# Fitting an antibody to a charged face of an HNH endonuclease

Charged protein surfaces pose a chemical problem: their side chains are already comfortable in water, and a binder has to offer something in exchange for covering them. Our site, on an HNH endonuclease from Bacillota, mixes lysines, histidines and glutamates with a few hydrophobic residues across helices, strands and loops.

The target sequence, possibly one domain of the protein, is: MENPLHGETTEYNDNRVSLYVGQNGKCSITGEQLQISNMETHHKVSRKDGGKDEYKNLTLIILDIHKLIHAVTEEVVQKYMNKVRKFIDAKNLIKLNKLRNLVGNCELYID

The starting binder is an antibody Fv: VH: EVQLVESGGGLVRPGRSLRLSCTVSGFTFSKYGMSWVRQAPGKGLEWISFIANKANNYTKEYAASVKGRFTISRDDSKNIAYLQMNSLKTEDTAVYYCTRAQYYEDDGRIHITFFVWGQGTTVTVSS VL: DIQMTQSPSSLSASVGDRVTITCRTSQDIRIYLAWYQQKPGKAPKLLIFDTDLPNTGVPSRFSGSGSGTVFTLTISSLQPEDFAAYYCQQAYDVPATFGQGTRLEIK

Modelled complex:
Amino acid sequence: MENPLHGETTEYNDNRVSLYVGQNGKCSITGEQLQISNMETHHKVSRKDGGKDEYKNLTLIILDIHKLIHAVTEEVVQKYMNKVRKFIDAKNLIKLNKLRNLVGNCELYID
Amino acid sequence: EVQLVESGGGLVRPGRSLRLSCTVSGFTFSKYGMSWVRQAPGKGLEWISFIANKANNYTKEYAASVKGRFTISRDDSKNIAYLQMNSLKTEDTAVYYCTRAQYYEDDGRIHITFFVWGQGTTVTVSS
Amino acid sequence: DIQMTQSPSSLSASVGDRVTITCRTSQDIRIYLAWYQQKPGKAPKLLIFDTDLPNTGVPSRFSGSGSGTVFTLTISSLQPEDFAAYYCQQAYDVPATFGQGTRLEIK
Repeated sequence: MENPLHGETTEYNDNRVSLYVGQNGKCSITGEQLQISNMETHHKVSRKDGGKDEYKNLTLIILDIHKLIHAVTEEVVQKYMNKVRKFIDAKNLIKLNKLRNLVGNCELYID
Repeated sequence: EVQLVESGGGLVRPGRSLRLSCTVSGFTFSKYGMSWVRQAPGKGLEWISFIANKANNYTKEYAASVKGRFTISRDDSKNIAYLQMNSLKTEDTAVYYCTRAQYYEDDGRIHITFFVWGQGTTVTVSS
Repeated sequence: DIQMTQSPSSLSASVGDRVTITCRTSQDIRIYLAWYQQKPGKAPKLLIFDTDLPNTGVPSRFSGSGSGTVFTLTISSLQPEDFAAYYCQQAYDVPATFGQGTRLEIK
């Protein structure tokens, strides 16, 4: 009786391993090394919006980027952008903003 | 300049109903989730309800202590959040705060932090 | 539900002292811990979110640390305005839950 929901879990875990290898163990936005303590598996389209666990809908990122994808308040954005600022050039900002748009958040800008 | 102002508190008898309002200003209300947190006299803080914004389908959450008796709602056109409190009990006596929440769902979990608080409105449920 | 236990429940301290308040959680909440200050008759005020990030306008003497199940709030040099109640809150999942509070009083 658990299978349909649990099959989702199996696909999720298999795709996490594949993403780690495909990303060379690095955050897809900043290029920083992923560690057990800071790694997040992010759904590009959220599960509540119909997103699934397929490879193309998942990406591996560091926690700080995960927080920036979801941040709405200026206070949270400022704190987390300051933490990753040196890794966010124009190209990486575009990538970050694409992920933000998919979760319904406004784009961020760098001064 | 961000303001949350609660109203509608008062003295009511057990079993009765009361509706609290939270009027907001100084920010784009429709972009934020809202929550209610209460504090019984001399006691600590208890989260009781949350409502997401429209982009998150106005998803609602309740603490077990109030589920089925309280209903959270919002009117984005009026910049007001509401808490309808039915079947009030003496243990519902508290100061009720509305809060603006930073909210998101991740990996089946809902993360909530309370960044802005109103001044509170007092509800006393007594026979 | 995730239970939160603060220690101590109260303490007395003098202006200029360094104090530490501890929050323990019944399960791993990673970094999702917030600290609030509440003065008598006032609403709570967010001090620290995500374990160690100060909210805007919070003095630098307030700092947070920890991870997993044990977290601390440190006030490095108490000021007269810091005598208040302090609450931790886990922001990991609903129902959001608070510690029972710590009352910091003037000695």

Nothing here has been measured, and both the structures and the outcomes are computed predictions. Numbering runs sequentially along each chain, without a standard antibody scheme. Antibody residues are marked heavy or light, and unmarked residues belong to the target. Each round mutates the current lead, the best design so far, and is compared with it.

## Round 1

Light P54L, in CDR-L2, leaves the ranking about unchanged. Light Pro54 hydrogen-bonds to Lys79 through its backbone, and leucine does the same, which may explain the tolerance. The starting design remains the current lead.

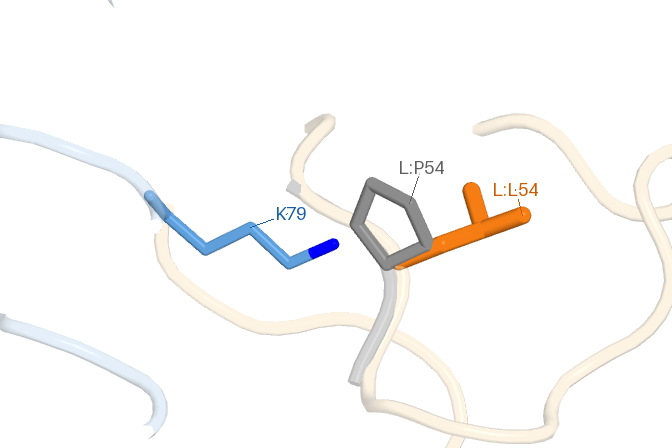
Light P54L near target Lys79, with the old side chain gray, the new one orange and target residues blue. These views use one predicted model apiece and draw its polar contacts as dashes; the description keeps to bonds found in a majority of the models.

## Round 2

Heavy Y104S with light P54D gives a far poorer predicted binder. In the lead, heavy Tyr104 in CDR-H3 rests against His70 and hydrogen-bonds to Lys67, while light Pro54 meets Lys79. The variant cannot be placed reliably on the target, so its contacts are unknown. Losing the aromatic ring could matter, but so could the new charge. Both mutations are dropped.

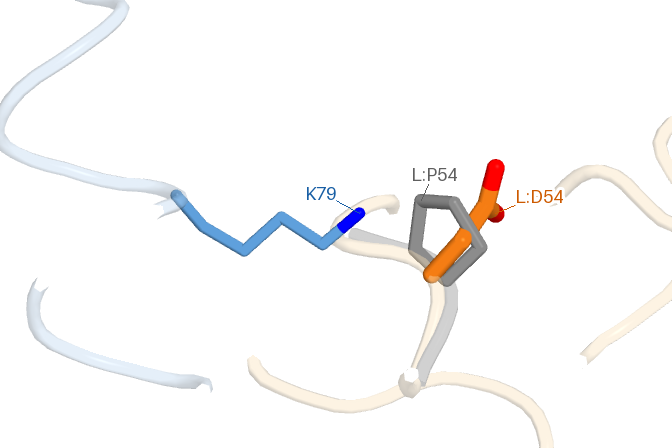
Light P54D near target Lys79, with the variant overlaid on the earlier design's pose.

## Round 3

Heavy Q102D with light Y32E ranks higher. Heavy Gln102 in CDR-H3 hydrogen-bonds to the backbone of His70, Val72 and Thr73 and packs against Ala71 and Val72. The shorter aspartate only grazes Thr73 and Val76.

In CDR-L1, light Tyr32 merely brushes Leu63 and Lys67, whereas glutamate lies along Lys67 and forms a salt bridge with it. Light Thr56 also gains a hydrogen bond to Glu75. The new charge pair may outweigh the lost backbone bonds, though neither mutation is tested alone. Both enter the lead.

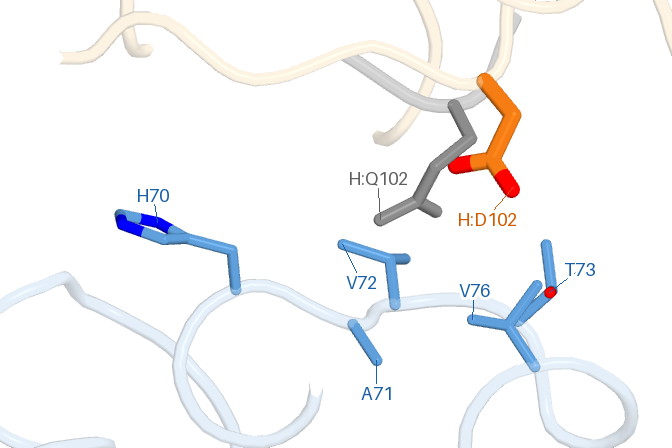
Heavy Q102D beside target His70, Ala71, Val72, Thr73 and Val76.

## Round 4

Light D50E, in CDR-L2, has a strongly negative predicted effect. Light Asp50 forms a salt bridge with Lys67 and both hydrogen-bonds to and packs against Tyr80. Glutamate keeps all of this and adds packing on Lys67, and heavy Tyr104 gains a hydrogen bond to that lysine. The contacts do not explain the drop, though the longer side chain may fit awkwardly. The aspartate stays.

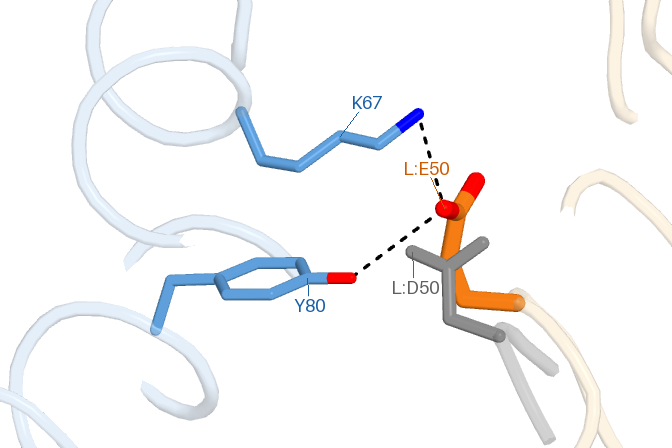
Light D50E with target Lys67 and Tyr80.

## Round 5

Heavy D106T with light D50G is disfavored by the calculation. Heavy Asp106 in CDR-H3 hydrogen-bonds to His66, while threonine only packs there. Glycine at light 50 gives up the Lys67 salt bridge and the Tyr80 hydrogen bond, retaining just a faint touch on Tyr80.

Heavy Tyr104 now packs on Lys67, and light Arg30 hydrogen-bonds to the backbone of Ile36 and Met39, but these gains apparently fall short. Neither mutation is kept.

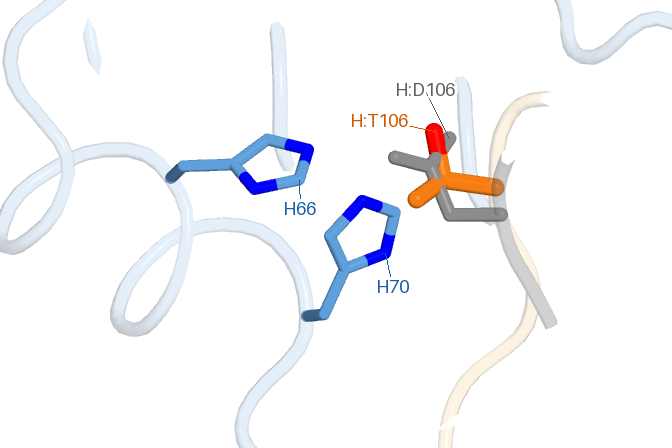
Heavy D106T beside target His66 and His70.

## Round 6

With heavy D102E and heavy R109Y, predicted affinity is higher. Where heavy Asp102 scarcely reaches the target, glutamate hydrogen-bonds to the backbone of Val72 and Thr73 and to the Thr73 side chain, and packs against both residues and Val76. Its extra methylene plausibly brings the carboxylate within reach of the loop.

Neither arginine nor tyrosine makes a lasting contact at heavy 109, also in CDR-H3, and light Glu32 loses its packing on Lys67. The contacts point to heavy Glu102, but cannot divide the credit. Both mutations are carried forward.

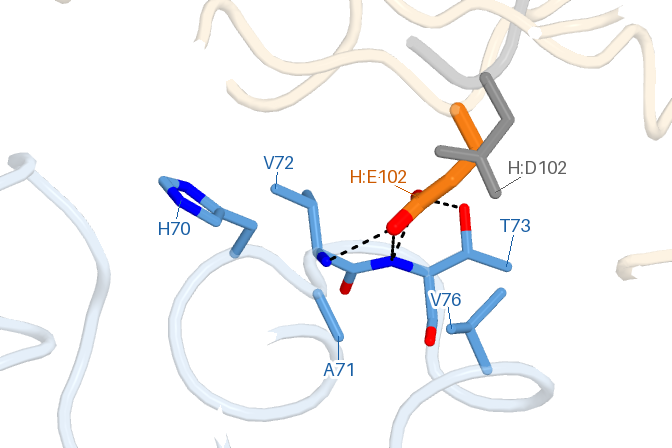
Heavy D102E beside target His70, Ala71, Val72, Thr73 and Val76.

## Round 7

Heavy G108V with heavy F115Y, both in CDR-H3, ranks lower. Heavy 108 has no persistent contact before or after, and tyrosine at heavy 115 packs on Val76 as phenylalanine does. Heavy Glu102, however, loses its packing on Thr73. A branched valine or an added hydroxyl might shift the antibody loop, but the cause is unresolved. The lead stands.

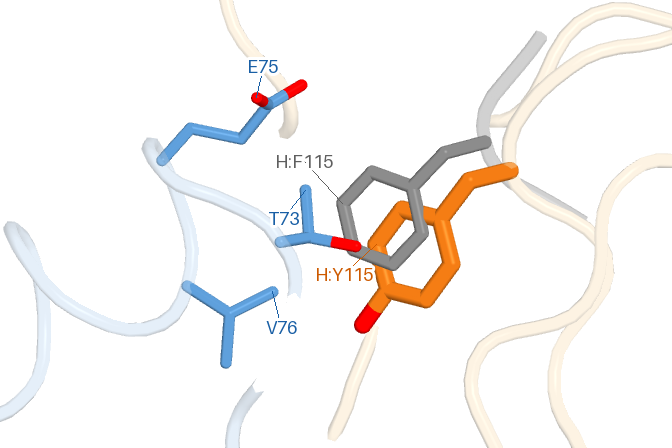
Heavy F115Y near target Thr73, Glu75 and Val76.

## Round 8

The predicted effect of heavy Y109F is about neutral. Neither ring holds a steady contact with the target in this comparison, so the hydroxyl seems dispensable. The lead keeps its tyrosine.

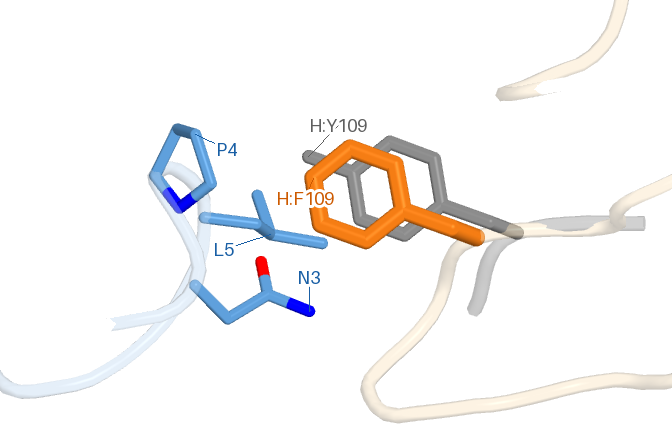
Heavy Y109F near target Asn3, Pro4 and Leu5.

## Round 9

Heavy Y109R with light F49H makes a poorer predicted binder. The restored arginine, like the tyrosine, makes no stable contact. Light Phe49, a framework residue, packs against Val76 and Lys79, and histidine trades that for a hydrogen bond to Lys79.

Light Leu53 picks up packing on Lys79, but heavy Glu102 loses its hydrogen bonds to Thr73 and its packing on Val76. A polar ring may cover this patch less well, although the arginine could also contribute. Both are set aside.

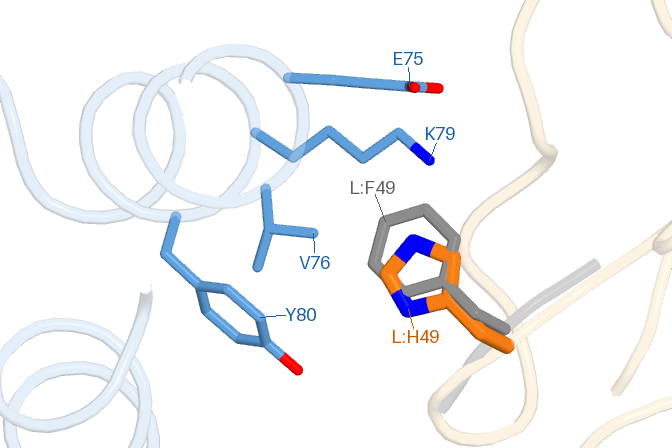
Light F49H among target Glu75, Val76, Lys79 and Tyr80.

## Round 10

Light R30V with light F49I is strongly disfavored by the calculation. Light Arg30 in CDR-L1 forms a salt bridge with Glu40, while valine only skims Leu63. Isoleucine at light 49 hardly reaches Val76, suggesting that hydrophobicity cannot replace the shape of the phenyl ring.

Again light Leu53 packs on Lys79 and heavy Glu102 comes off Val76. Either mutation could drive the drop, and neither is retained.

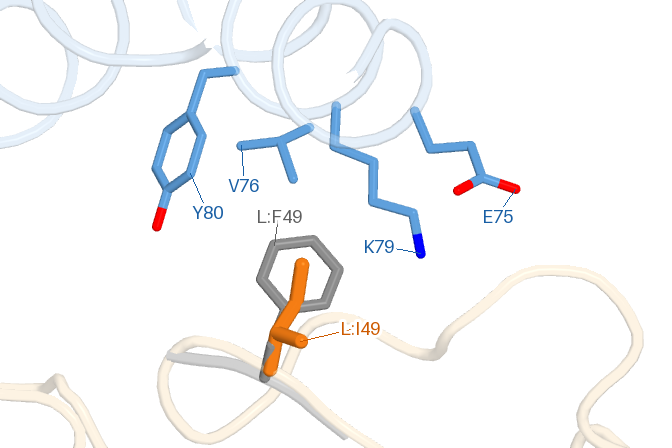
Light F49I among target Glu75, Val76, Lys79 and Tyr80.

## Round 11

Predicted affinity is much lower for light D50N with light P54F. Asparagine keeps the hydrogen bond that light Asp50 makes to Tyr80 but, being neutral, loses the Lys67 salt bridge. Phenylalanine at light 54 preserves the backbone bond to Lys79. The missing charge is the visible suspect, though the bulky ring is not cleared. The lead is unchanged.

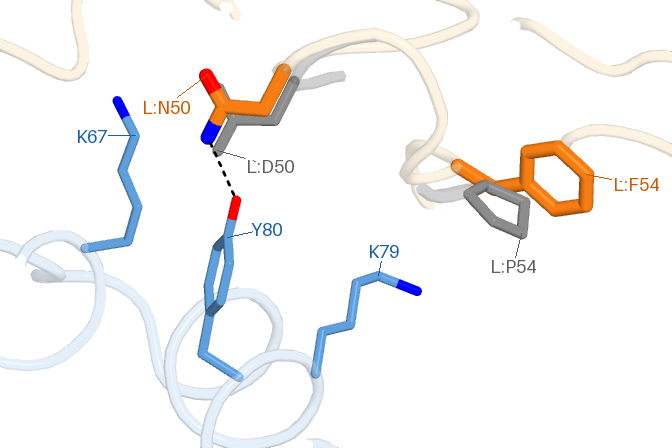
Light D50N and light P54F with target Lys67, Lys79 and Tyr80.

## Round 12

Heavy D106Y with heavy F115S ranks far lower. Heavy Asp106 by now only brushes His66 and His70, and tyrosine packs on His66. Serine at heavy 115, though, loses the phenylalanine's contact with Val76.

Heavy Glu102 also loses its packing on Val72 and Val76 and its bond to the Thr73 backbone, while light Arg30 sits near the like-charged Lys67. The missing ring may help support this part of the interface. The pair is discarded.

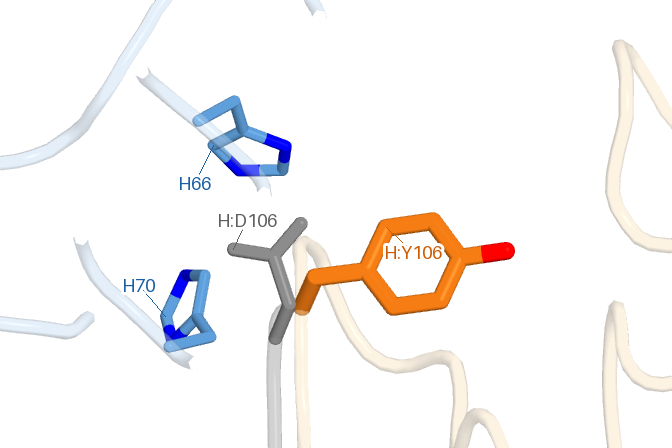
Heavy D106Y beside target His66 and His70.

## Round 13

Heavy Y103W with light I31M ranks about level with the lead. Either aromatic residue at heavy 103, in CDR-H3, only grazes His70. Methionine in CDR-L1 loses the packing of light Ile31 on Leu63, and heavy Tyr32 comes off Thr73. These contacts may be minor, or their loss may be offset. Neither mutation is adopted.

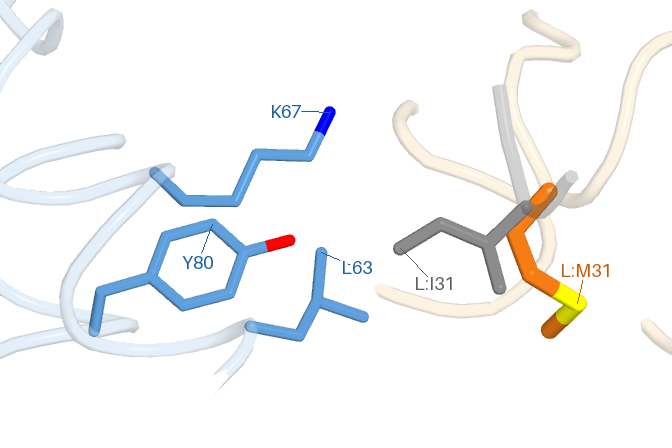
Light I31M near target Leu63, Lys67 and Tyr80.

## Round 14

Heavy R100K, in CDR-H3, makes little predicted difference. Heavy Arg100 has only a glancing contact with Thr73, and lysine has no steady one. With the charge conserved, there is probably little to lose. The arginine remains.

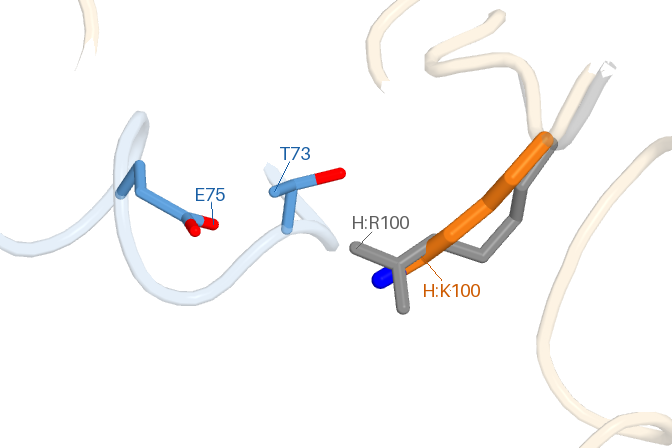
Heavy R100K near target Thr73 and Glu75.

## Round 15

Light N55R, in CDR-L2, is a better predicted binder. Light Asn55 just brushes Glu75, while the longer, positive arginine forms a salt bridge with it. Because this is the only mutation, the gain belongs to it, most likely through that charge pair. It joins the lead.

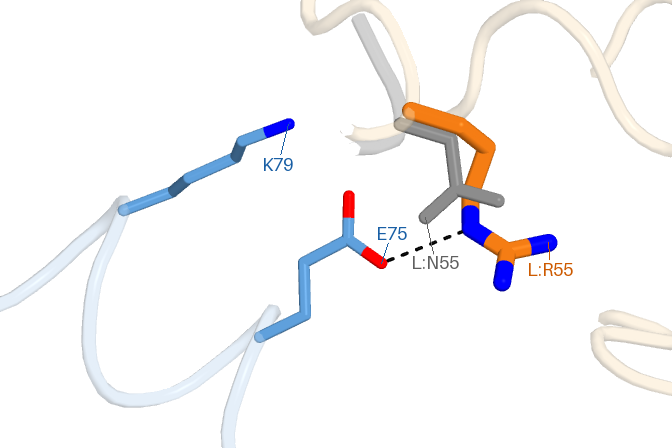
Light N55R with target Glu75 and Lys79.

## The resulting design

The best design overall carries heavy Q102E and R109Y with light Y32E and N55R. It ranks far above the start, and its interface is predicted with confidence. In this model, heavy Tyr109 also packs on Leu5.

Its sequence is: VH: EVQLVESGGGLVRPGRSLRLSCTVSGFTFSKYGMSWVRQAPGKGLEWISFIANKANNYTKEYAASVKGRFTISRDDSKNIAYLQMNSLKTEDTAVYYCTRAEYYEDDGYIHITFFVWGQGTTVTVSS VL: DIQMTQSPSSLSASVGDRVTITCRTSQDIRIELAWYQQKPGKAPKLLIFDTDLPRTGVPSRFSGSGSGTVFTLTISSLQPEDFAAYYCQQAYDVPATFGQGTRLEIK

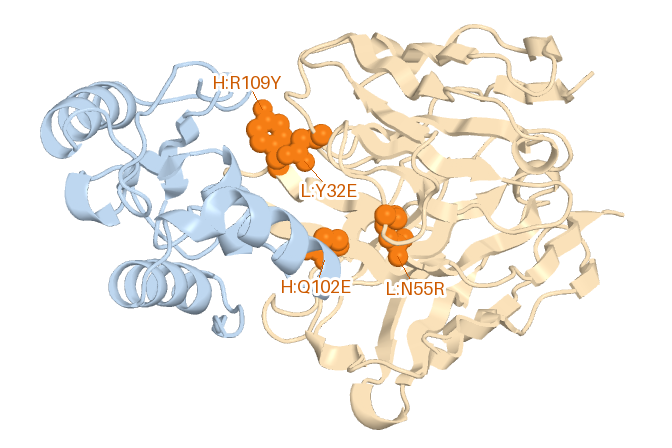
The whole final complex, with the target pale blue, the antibody pale orange and side chains that differ from the start as orange spheres.

## What this target wants

The predictions favor opposite charges placed at the right reach. Lys67 pairs with light Glu32 and light Asp50, the latter also engaging Tyr80. Glu75 suits an arginine at light 55, and Glu40 pairs with light Arg30.

Around Val72, Thr73 and Val76, the models favor glutamate at heavy 102, long enough to pack and to hydrogen-bond with the target backbone. They also favor keeping aromatic cover: heavy Phe115 on Val76, light Phe49 on Val76 and Lys79, and heavy Tyr104 on His70. The evidence for these positions comes from paired mutations, so it is less direct.

The clearest thing to avoid is replacing light Asp50, where even glutamate is strongly disfavored. Designs that alter those aromatic residues or remove light Arg30 also rank lower. The conservative swaps heavy R100K and Y109F, along with light P54L, are predicted to be tolerated but offer no clear gain.